# Shaping a nanobody against an archaeal DUF424 protein

The target is an archaeal protein of the DUF424 family, and the sequence used here may be one domain of it. The site of interest is built from several strands, a helical patch and neighbouring loops.

Target sequence: MISVQFHENVVSLCDSELIGKTFEEGKHFLVVSEIFYRGEEMNKKKVIEVLKNAISINLVGKKTIAIALEEGFIQKKDIIHIQGVPHVQIYAF

The binder is a 122-residue nanobody, which starts as: QVQLQESGGGSVQAGGSLKLSCAASGRTFRLLVIGWFRQAPGQDREFVATIVDEEYASYADSVKGRFTISRDNAKNTGYLQMNSLKPEDTAVYYCAAAFGQYVFGPSDYAYWGQGTQVTVSS

Predicted structure:
Amino acid sequence: MISVQFHENVVSLCDSELIGKTFEEGKHFLVVSEIFYRGEEMNKKKVIEVLKNAISINLVGKKTIAIALEEGFIQKKDIIHIQGVPHVQIYAF
Amino acid sequence: QVQLQESGGGSVQAGGSLKLSCAASGRTFRLLVIGWFRQAPGQDREFVATIVDEEYASYADSVKGRFTISRDNAKNTGYLQMNSLKPEDTAVYYCAAAFGQYVFGPSDYAYWGQGTQVTVSS
């Protein structure tokens, strides 16, 4: 499942099983914090609807990013990996 | 919608200490990664320290063991305690903030303060 949380000007979407974990690689780290990422559990159809309406997004995990990539919301160049975990941050302020 | 304001800069002799504060406005402080950067004349902006939540902090090698980053979410304020200061620490220090949980360089941060000068004399 994918956890979706709405913040004032960014939507976070995260593979639910990753929430609460920290990934480190060199000086880079990814903290998948409960307060930022935990929200409503959504299926693929709802996730696509959320992404259609989002301006700023923060994505974590293989499932979430596969949907966003397949549906054309992100490009491969937007994706970084920390310990094999893909992450995307796109902020339009 | 996040505004950041640094304070606590100044001049100090080598070996001295300063504590910088970063006051944040807005409703989202607890969701932010807080970072400190510094820039000496003629240099690029350099990473100093970052803190995620109240639990996870990371430091540049040049300040490790001397600087401590912290935050008080109830006061919407981040802090940088700088001990054992050296002339090489002379720079304008910037507070920065971002949503998200991956931080490395200045391009990862969306919000910036105006900077506060730190000068360390021999």

All structures and binding effects described here come from computation, not experiment. Residues are numbered sequentially along each chain, without an antibody numbering scheme. Mutations are always in the binder, and each variant is compared with its parent, the best design up to that point. The starting nanobody has no reliably predicted position on the target.

Variant 1. With R27L, V52E, Y56R and S58N, predicted affinity is compromised. The set removes a positive charge from CDR1, the first binding loop, and replaces a valine and a tyrosine in CDR2 with charged residues, next to a milder polar swap. Neither design docks convincingly, so contacts cannot explain the loss. The parent stays.

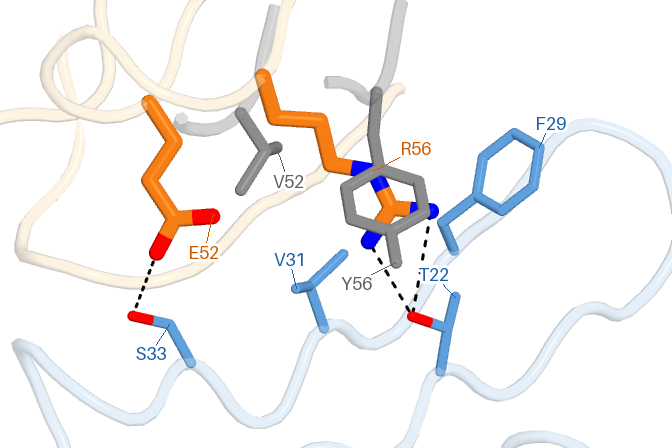
Y56R and V52E, with old side chains in gray, new ones in orange, and target Thr22, Phe29, Val31 and Ser33 in blue. Dashes in these pictures mark polar contacts in a single prediction; only those that persist from model to model count as bonds in the text.

Variant 2. R30L, S58F and Y102L are predicted to leave the binder about as potent as the parent. Each of the three loops receives a hydrophobic side chain, but the nanobody still finds no definite place on the target. Added hydrophobicity generally pays only when it meets a matching surface, and these mutations are dropped.

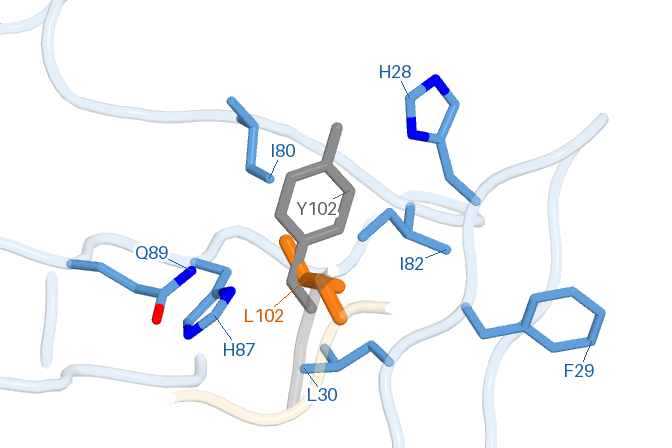
Y102L with target residues including His28, Ile80, Ile82 and His87.

Variant 3. Introduced into the parent, G105Y produces essentially no change in computed binding. A flexible CDR3 glycine becomes a large aromatic residue, yet the binding mode remains uncertain and no partner can be assigned to the ring. The mutation is not kept.

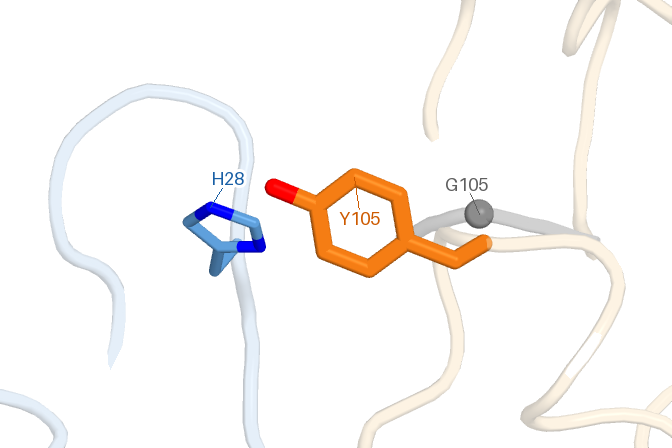
G105Y beside target His28.

Variant 4. For R27Y, Y102T and F104M, predicted affinity is about the same. Unlike the parent, this variant has contacts that can be read. In CDR3, Thr102 lies against target Phe29 and His87 and hydrogen-bonds to the histidine, while binder Met104 rests on target Lys27. In CDR1, Tyr27 only grazes target Asn9 and Val10. A clearer placement brings no advantage here, and the parent stands.

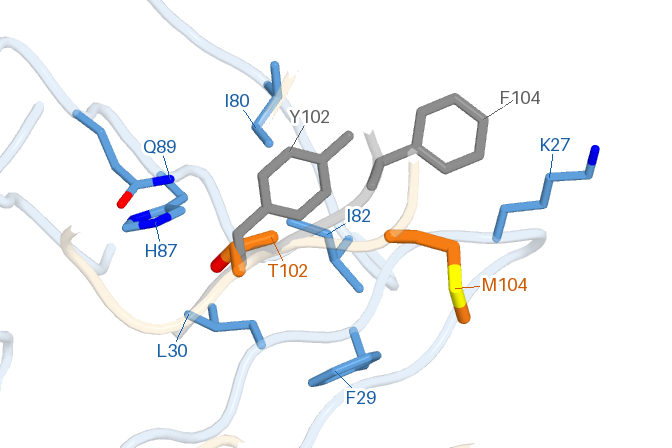
Y102T and F104M with target residues including Lys27, Phe29 and His87.

Variant 5. Y56F, G100H and Y102L should, by the predictions, make the binder neither more nor less potent. CDR2 loses a hydroxyl, while CDR3 gains an imidazole and trades an aromatic ring for a branched chain. There is no dependable model of the complex in which to judge these changes, and none is retained.

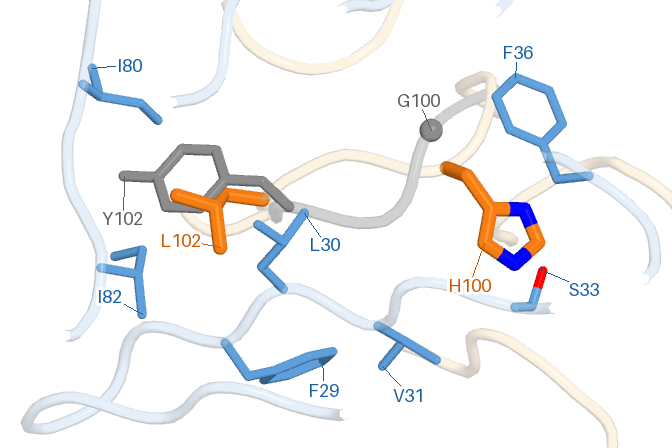
Y102L and G100H with target residues including Phe29, Val31, Phe36 and Ile80.

Variant 6. Adding F99P, Y102R and V103L to the parent produces a loss in predicted binding. CDR3 gives up two aromatic rings and takes on a backbone-restricting proline, a positive charge and a slightly larger aliphatic residue. Any of these could be responsible, as neither design has a settled orientation to inspect. The variant is discarded.

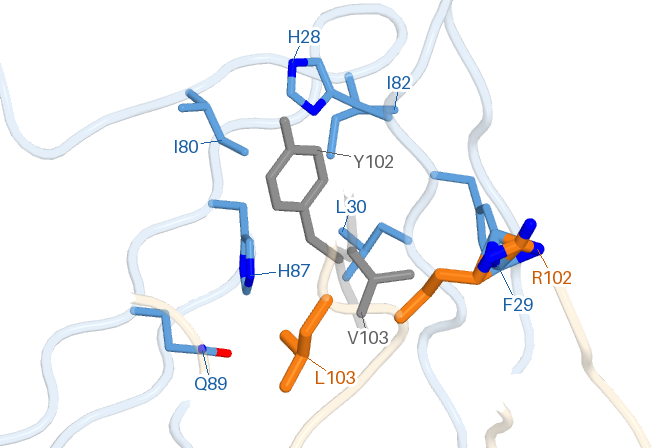
Y102R and V103L with target residues including His28, Phe29, Leu30 and His87.

Variant 7. With Y102W, A110I and Y111N, computed affinity is roughly unaltered. The mutations enlarge the ring at CDR3 position 102, add hydrophobic bulk near the loop's end and remove the neighbouring tyrosine. How the nanobody meets the target remains unresolved, and the parent is unchanged.

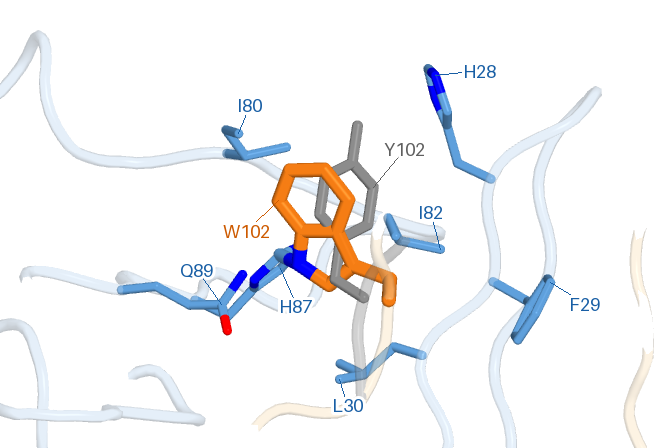
Y102W with target residues including His28, Ile80, Ile82 and His87.

Variant 8. G100T, Y102W and A110I are expected to yield a binder about as potent as the parent. All three new CDR3 residues reach the target. Binder Thr100 hydrogen-bonds to target Gln89, binder Trp102 lies against target His28, Ile80 and Ile82, and binder Ile110 meets target Tyr91 and Phe93. These pairings look chemically sensible and do not reveal why nothing is gained. The starting design remains the parent.

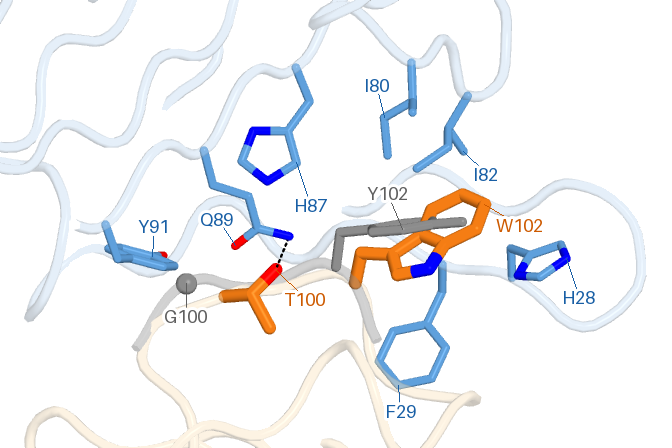
Y102W and G100T with target residues including His28, Ile80, Ile82 and Gln89.

Variant 9. Introduced together, S58K, F99W, Q101N and F104G produce a gain in predicted binding. Where the parent has no clear interface, CDR2 Lys58 now forms a salt bridge with target Glu24 and leans on target Phe29, a good use of a long carbon chain with a charged tip. In CDR3, Trp99 sets its broad ring against the hydrophobic target residues Val10, Phe36 and Tyr91. Binder Asn101 touches target Leu30, hydrogen-bonds to target Tyr37 and His87, and pairs its backbone with that of target Val31. Binder Gly104 just brushes target His28. The credit cannot be divided, and all four mutations pass into the new parent.

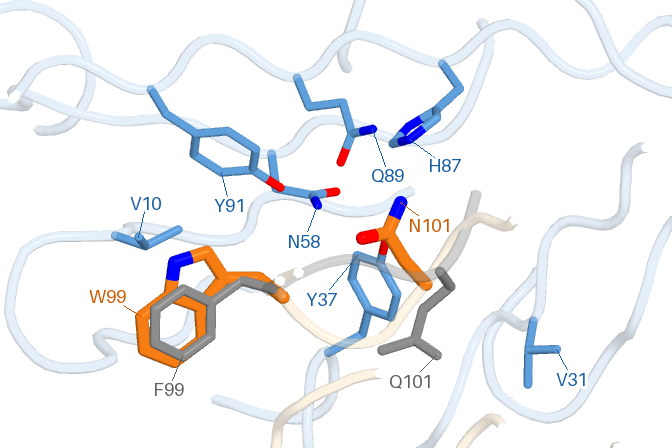
Q101N and F99W with target residues including Val10, Val31, Tyr37, His87 and Tyr91.

Variant 10. For L31D, W99Y and G100Y, predicted affinity falls. In the parent, CDR1 Leu31 sits against target His7 and Ile35, binder Trp99 covers its hydrophobic patch, and binder Gly100 skims target Val31, Ser33, Phe36 and Tyr37. The variant can no longer be placed reliably. A charge beside the target's isoleucine, a smaller ring at 99 or crowding at 100 could each contribute. The parent is retained.

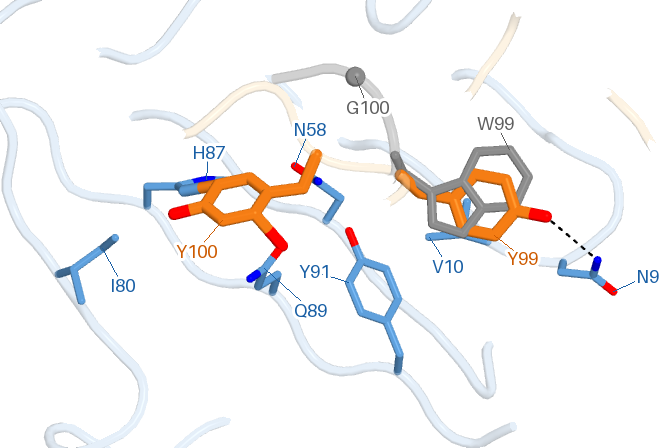
W99Y and G100Y with target residues including Val10, Asn58, Gln89 and Tyr91.

Variant 11. L31Y, V103S and A110Q are predicted to render the binder more potent. CDR1 Tyr31 keeps the leucine's contacts with target His7 and Ile35 and also reaches target Phe36. In CDR3, Gln110 lies along target Tyr91 and Phe93, whereas alanine scarcely reaches the latter. Binder Ser103 preserves the valine's backbone hydrogen bond and packing with target Phe29, and binder Trp99 picks up target His7. Fuller coverage of the target's aromatic residues plausibly explains the gain, and all three mutations are carried forward.

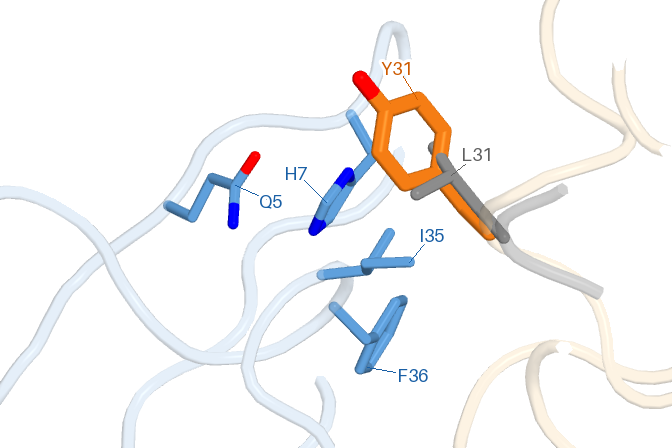
L31Y with target Gln5, His7, Ile35 and Phe36.

Variant 12. On its own, Y102G produces a gain in modelled binding. The parent's CDR3 Tyr102 hydrogen-bonds to target His28 and packs against it and target Ile80, Ile82 and His87, while glycine makes only glancing contact with target Phe29. Binder Asn101 recovers a hydrogen bond to target Tyr37 but loses packing with target Val31, and binder Ser103 eases away from target Phe29. The contacts alone hardly explain the improvement, though a more flexible backbone may let the loop settle with less strain. Gly102 joins the parent.

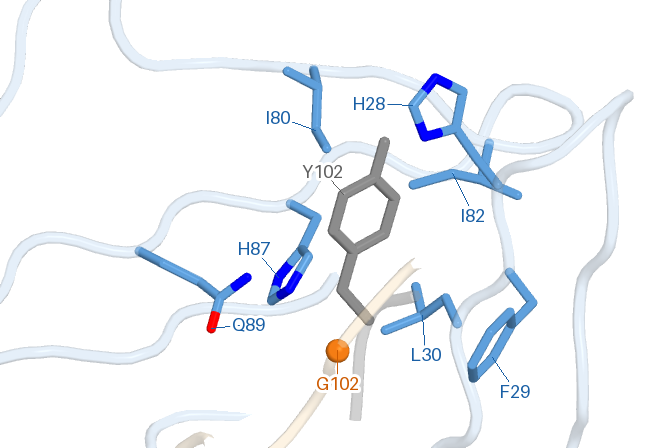
Y102G with target residues including His28, Phe29, Ile80, Ile82 and His87.

Variant 13. With K58N, W99Y and N101E, predicted affinity is severely compromised. The asparagine at binder position 58 still touches target Phe29 but cannot make the salt bridge to target Glu24. Binder Tyr99 holds on to target Val10 and Phe36, while losing the tryptophan's contacts with target His7, Tyr91 and Phe93. Binder Glu101 hydrogen-bonds to target His87 and Gln89 in place of Val31 and Tyr37. The lost charge pair and reduced aromatic packing are likely costs, though neither is tested alone. The parent stays.

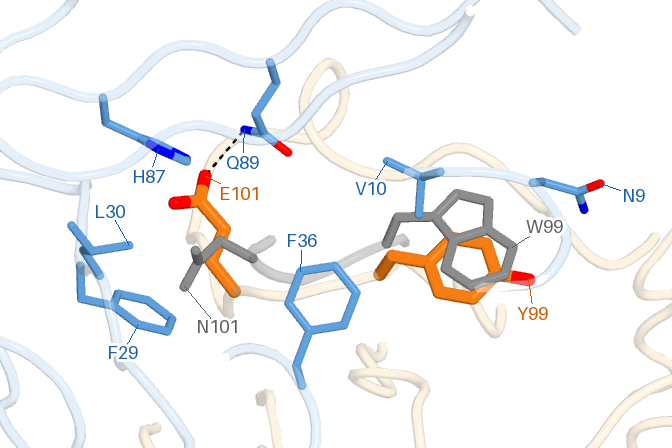
W99Y and N101E with target residues including Val10, Phe36, His87 and Gln89.

Variant 14. V52I, W99Y and S103G are expected to make the binder less potent. CDR2 Ile52 adds target Phe29 to the valine's contact with target Val31, and binder position 103 stays at the fringe of the interface. Binder Tyr99 retains most of the tryptophan's partners and hydrogen-bonds to target Asn9, but loses target His7 and the backbone hydrogen bond to target Tyr91. The set is rejected. W99Y also features in variants 10 and 13, which suggests that the larger ring fits better without proving it.

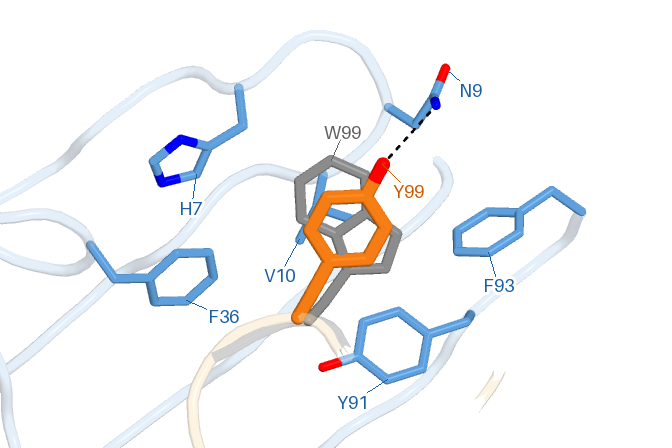
W99Y with target His7, Asn9, Val10, Phe36, Tyr91 and Phe93.

Variant 15. Introduced into the parent, Y56L produces a loss in computed binding. Both side chains at this CDR2 position rest on target Val31, so a change of partner is not the explanation. The flat ring or its hydroxyl may offer a fit that leucine cannot match. Because this is the only mutation, the loss belongs to it, and Tyr56 stays.

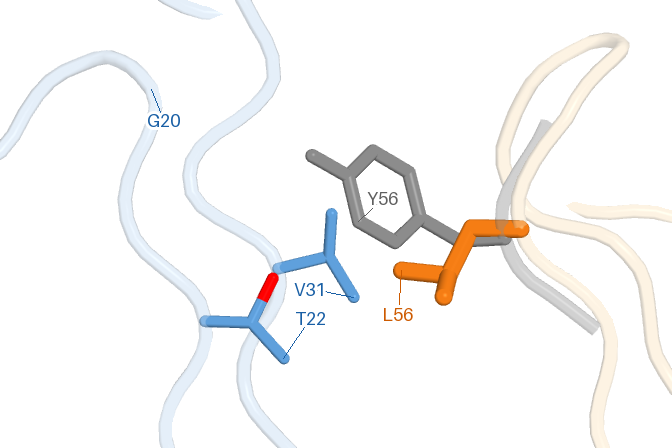
Y56L with target Gly20, Thr22 and Val31.

Variant 16. For E54D, A98S and G105Y, predicted affinity improves. CDR3 Tyr105 lies against target Lys27 and His28, where glycine has no lasting contact. Binder Ser98 grazes target Gln89, and CDR2 position 54 has no stable partner before or after. Binder Gly102 and Gly104 gain backbone-to-backbone hydrogen bonds with target Phe29 and Lys27, respectively, much as adjacent strands pair. Binder Trp99 adds a backbone hydrogen bond to target Asn58, while binder Asn101 loses its bonds to target Val31 and Tyr37. G105Y is neutral in variant 3, so it may need the remodelled loop, or its companions may matter. All three mutations are kept.

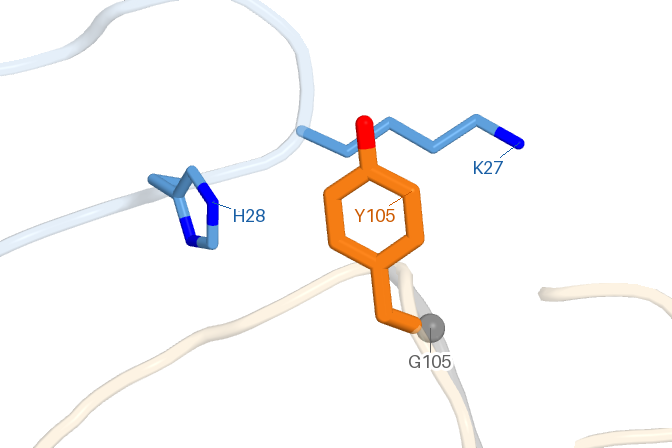
G105Y with target Lys27 and His28.

Variant 17. Y56K, G100R, G102Q and Y105F are predicted to render the binder far less potent. In the parent, binder Tyr56 spans target Thr22, Glu24, Phe29 and Val31 and hydrogen-bonds to the glutamate. Binder Gly100 and Gly102 run close to the target surface, and binder Tyr105 covers target Lys27 and His28. The variant has no trustworthy docking at all. Long side chains replacing the glycines may crowd CDR3 off the target, and losing the CDR2 ring may add to the damage. The parent stands.

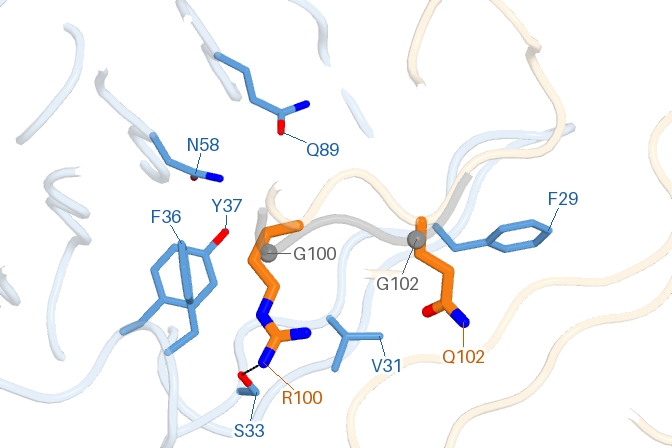
G102Q and G100R with target residues including Phe29, Val31, Phe36 and Tyr37.

The best design overall is variant 16, which accumulates the mutations of variants 9, 11, 12 and 16. It is predicted to bind far better than the starting nanobody, and its interface is modelled with confidence.

Final sequence: QVQLQESGGGSVQAGGSLKLSCAASGRTFRYLVIGWFRQAPGQDREFVATIVDDEYAKYADSVKGRFTISRDNAKNTGYLQMNSLKPEDTAVYYCAASWGNGSGYPSDYQYWGQGTQVTVSS

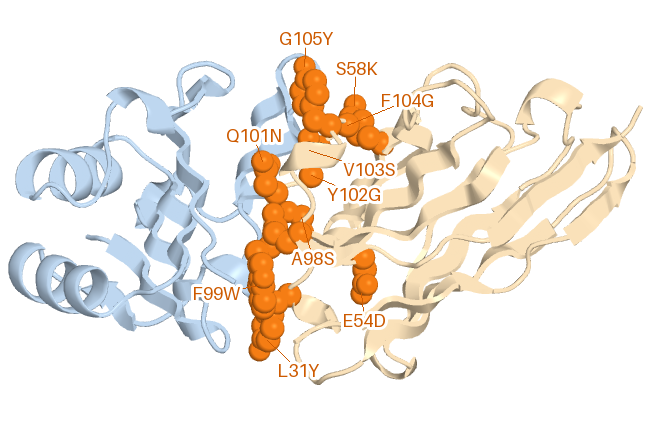
The whole final complex, with the target in pale blue, the binder in pale orange and side chains that differ from the start as orange spheres.

So what does this target want from a binder? The predictions favor a large aromatic residue at CDR3 position 99, where tryptophan contacts target His7, Val10, Phe36, Tyr91 and Phe93. Side chains long enough to reach the edges of that patch accompany it: binder Tyr31 on target His7 and Ile35, and binder Gln110 on target Tyr91 and Phe93. In CDR2, they favor tyrosine at 56 and lysine at 58, which together engage target Glu24 and Phe29.

The middle of CDR3 does best in the models when it is slim. Glycines at 102 and 104 pair with the target's backbone, a small, neutral asparagine at 101 rests on target Gln89, and a tyrosine at 105 follows on target Lys27 and His28. Only the preferences for glycine over tyrosine at 102 and tyrosine over leucine at 56 come from single mutations, and the others are inferred from groups. With that caution, the predictions argue against shrinking the ring at 99, removing the ring at 56, giving up the positive charge at 58, placing acidic residues at 31 or 101, and putting bulky side chains at 100 or 102.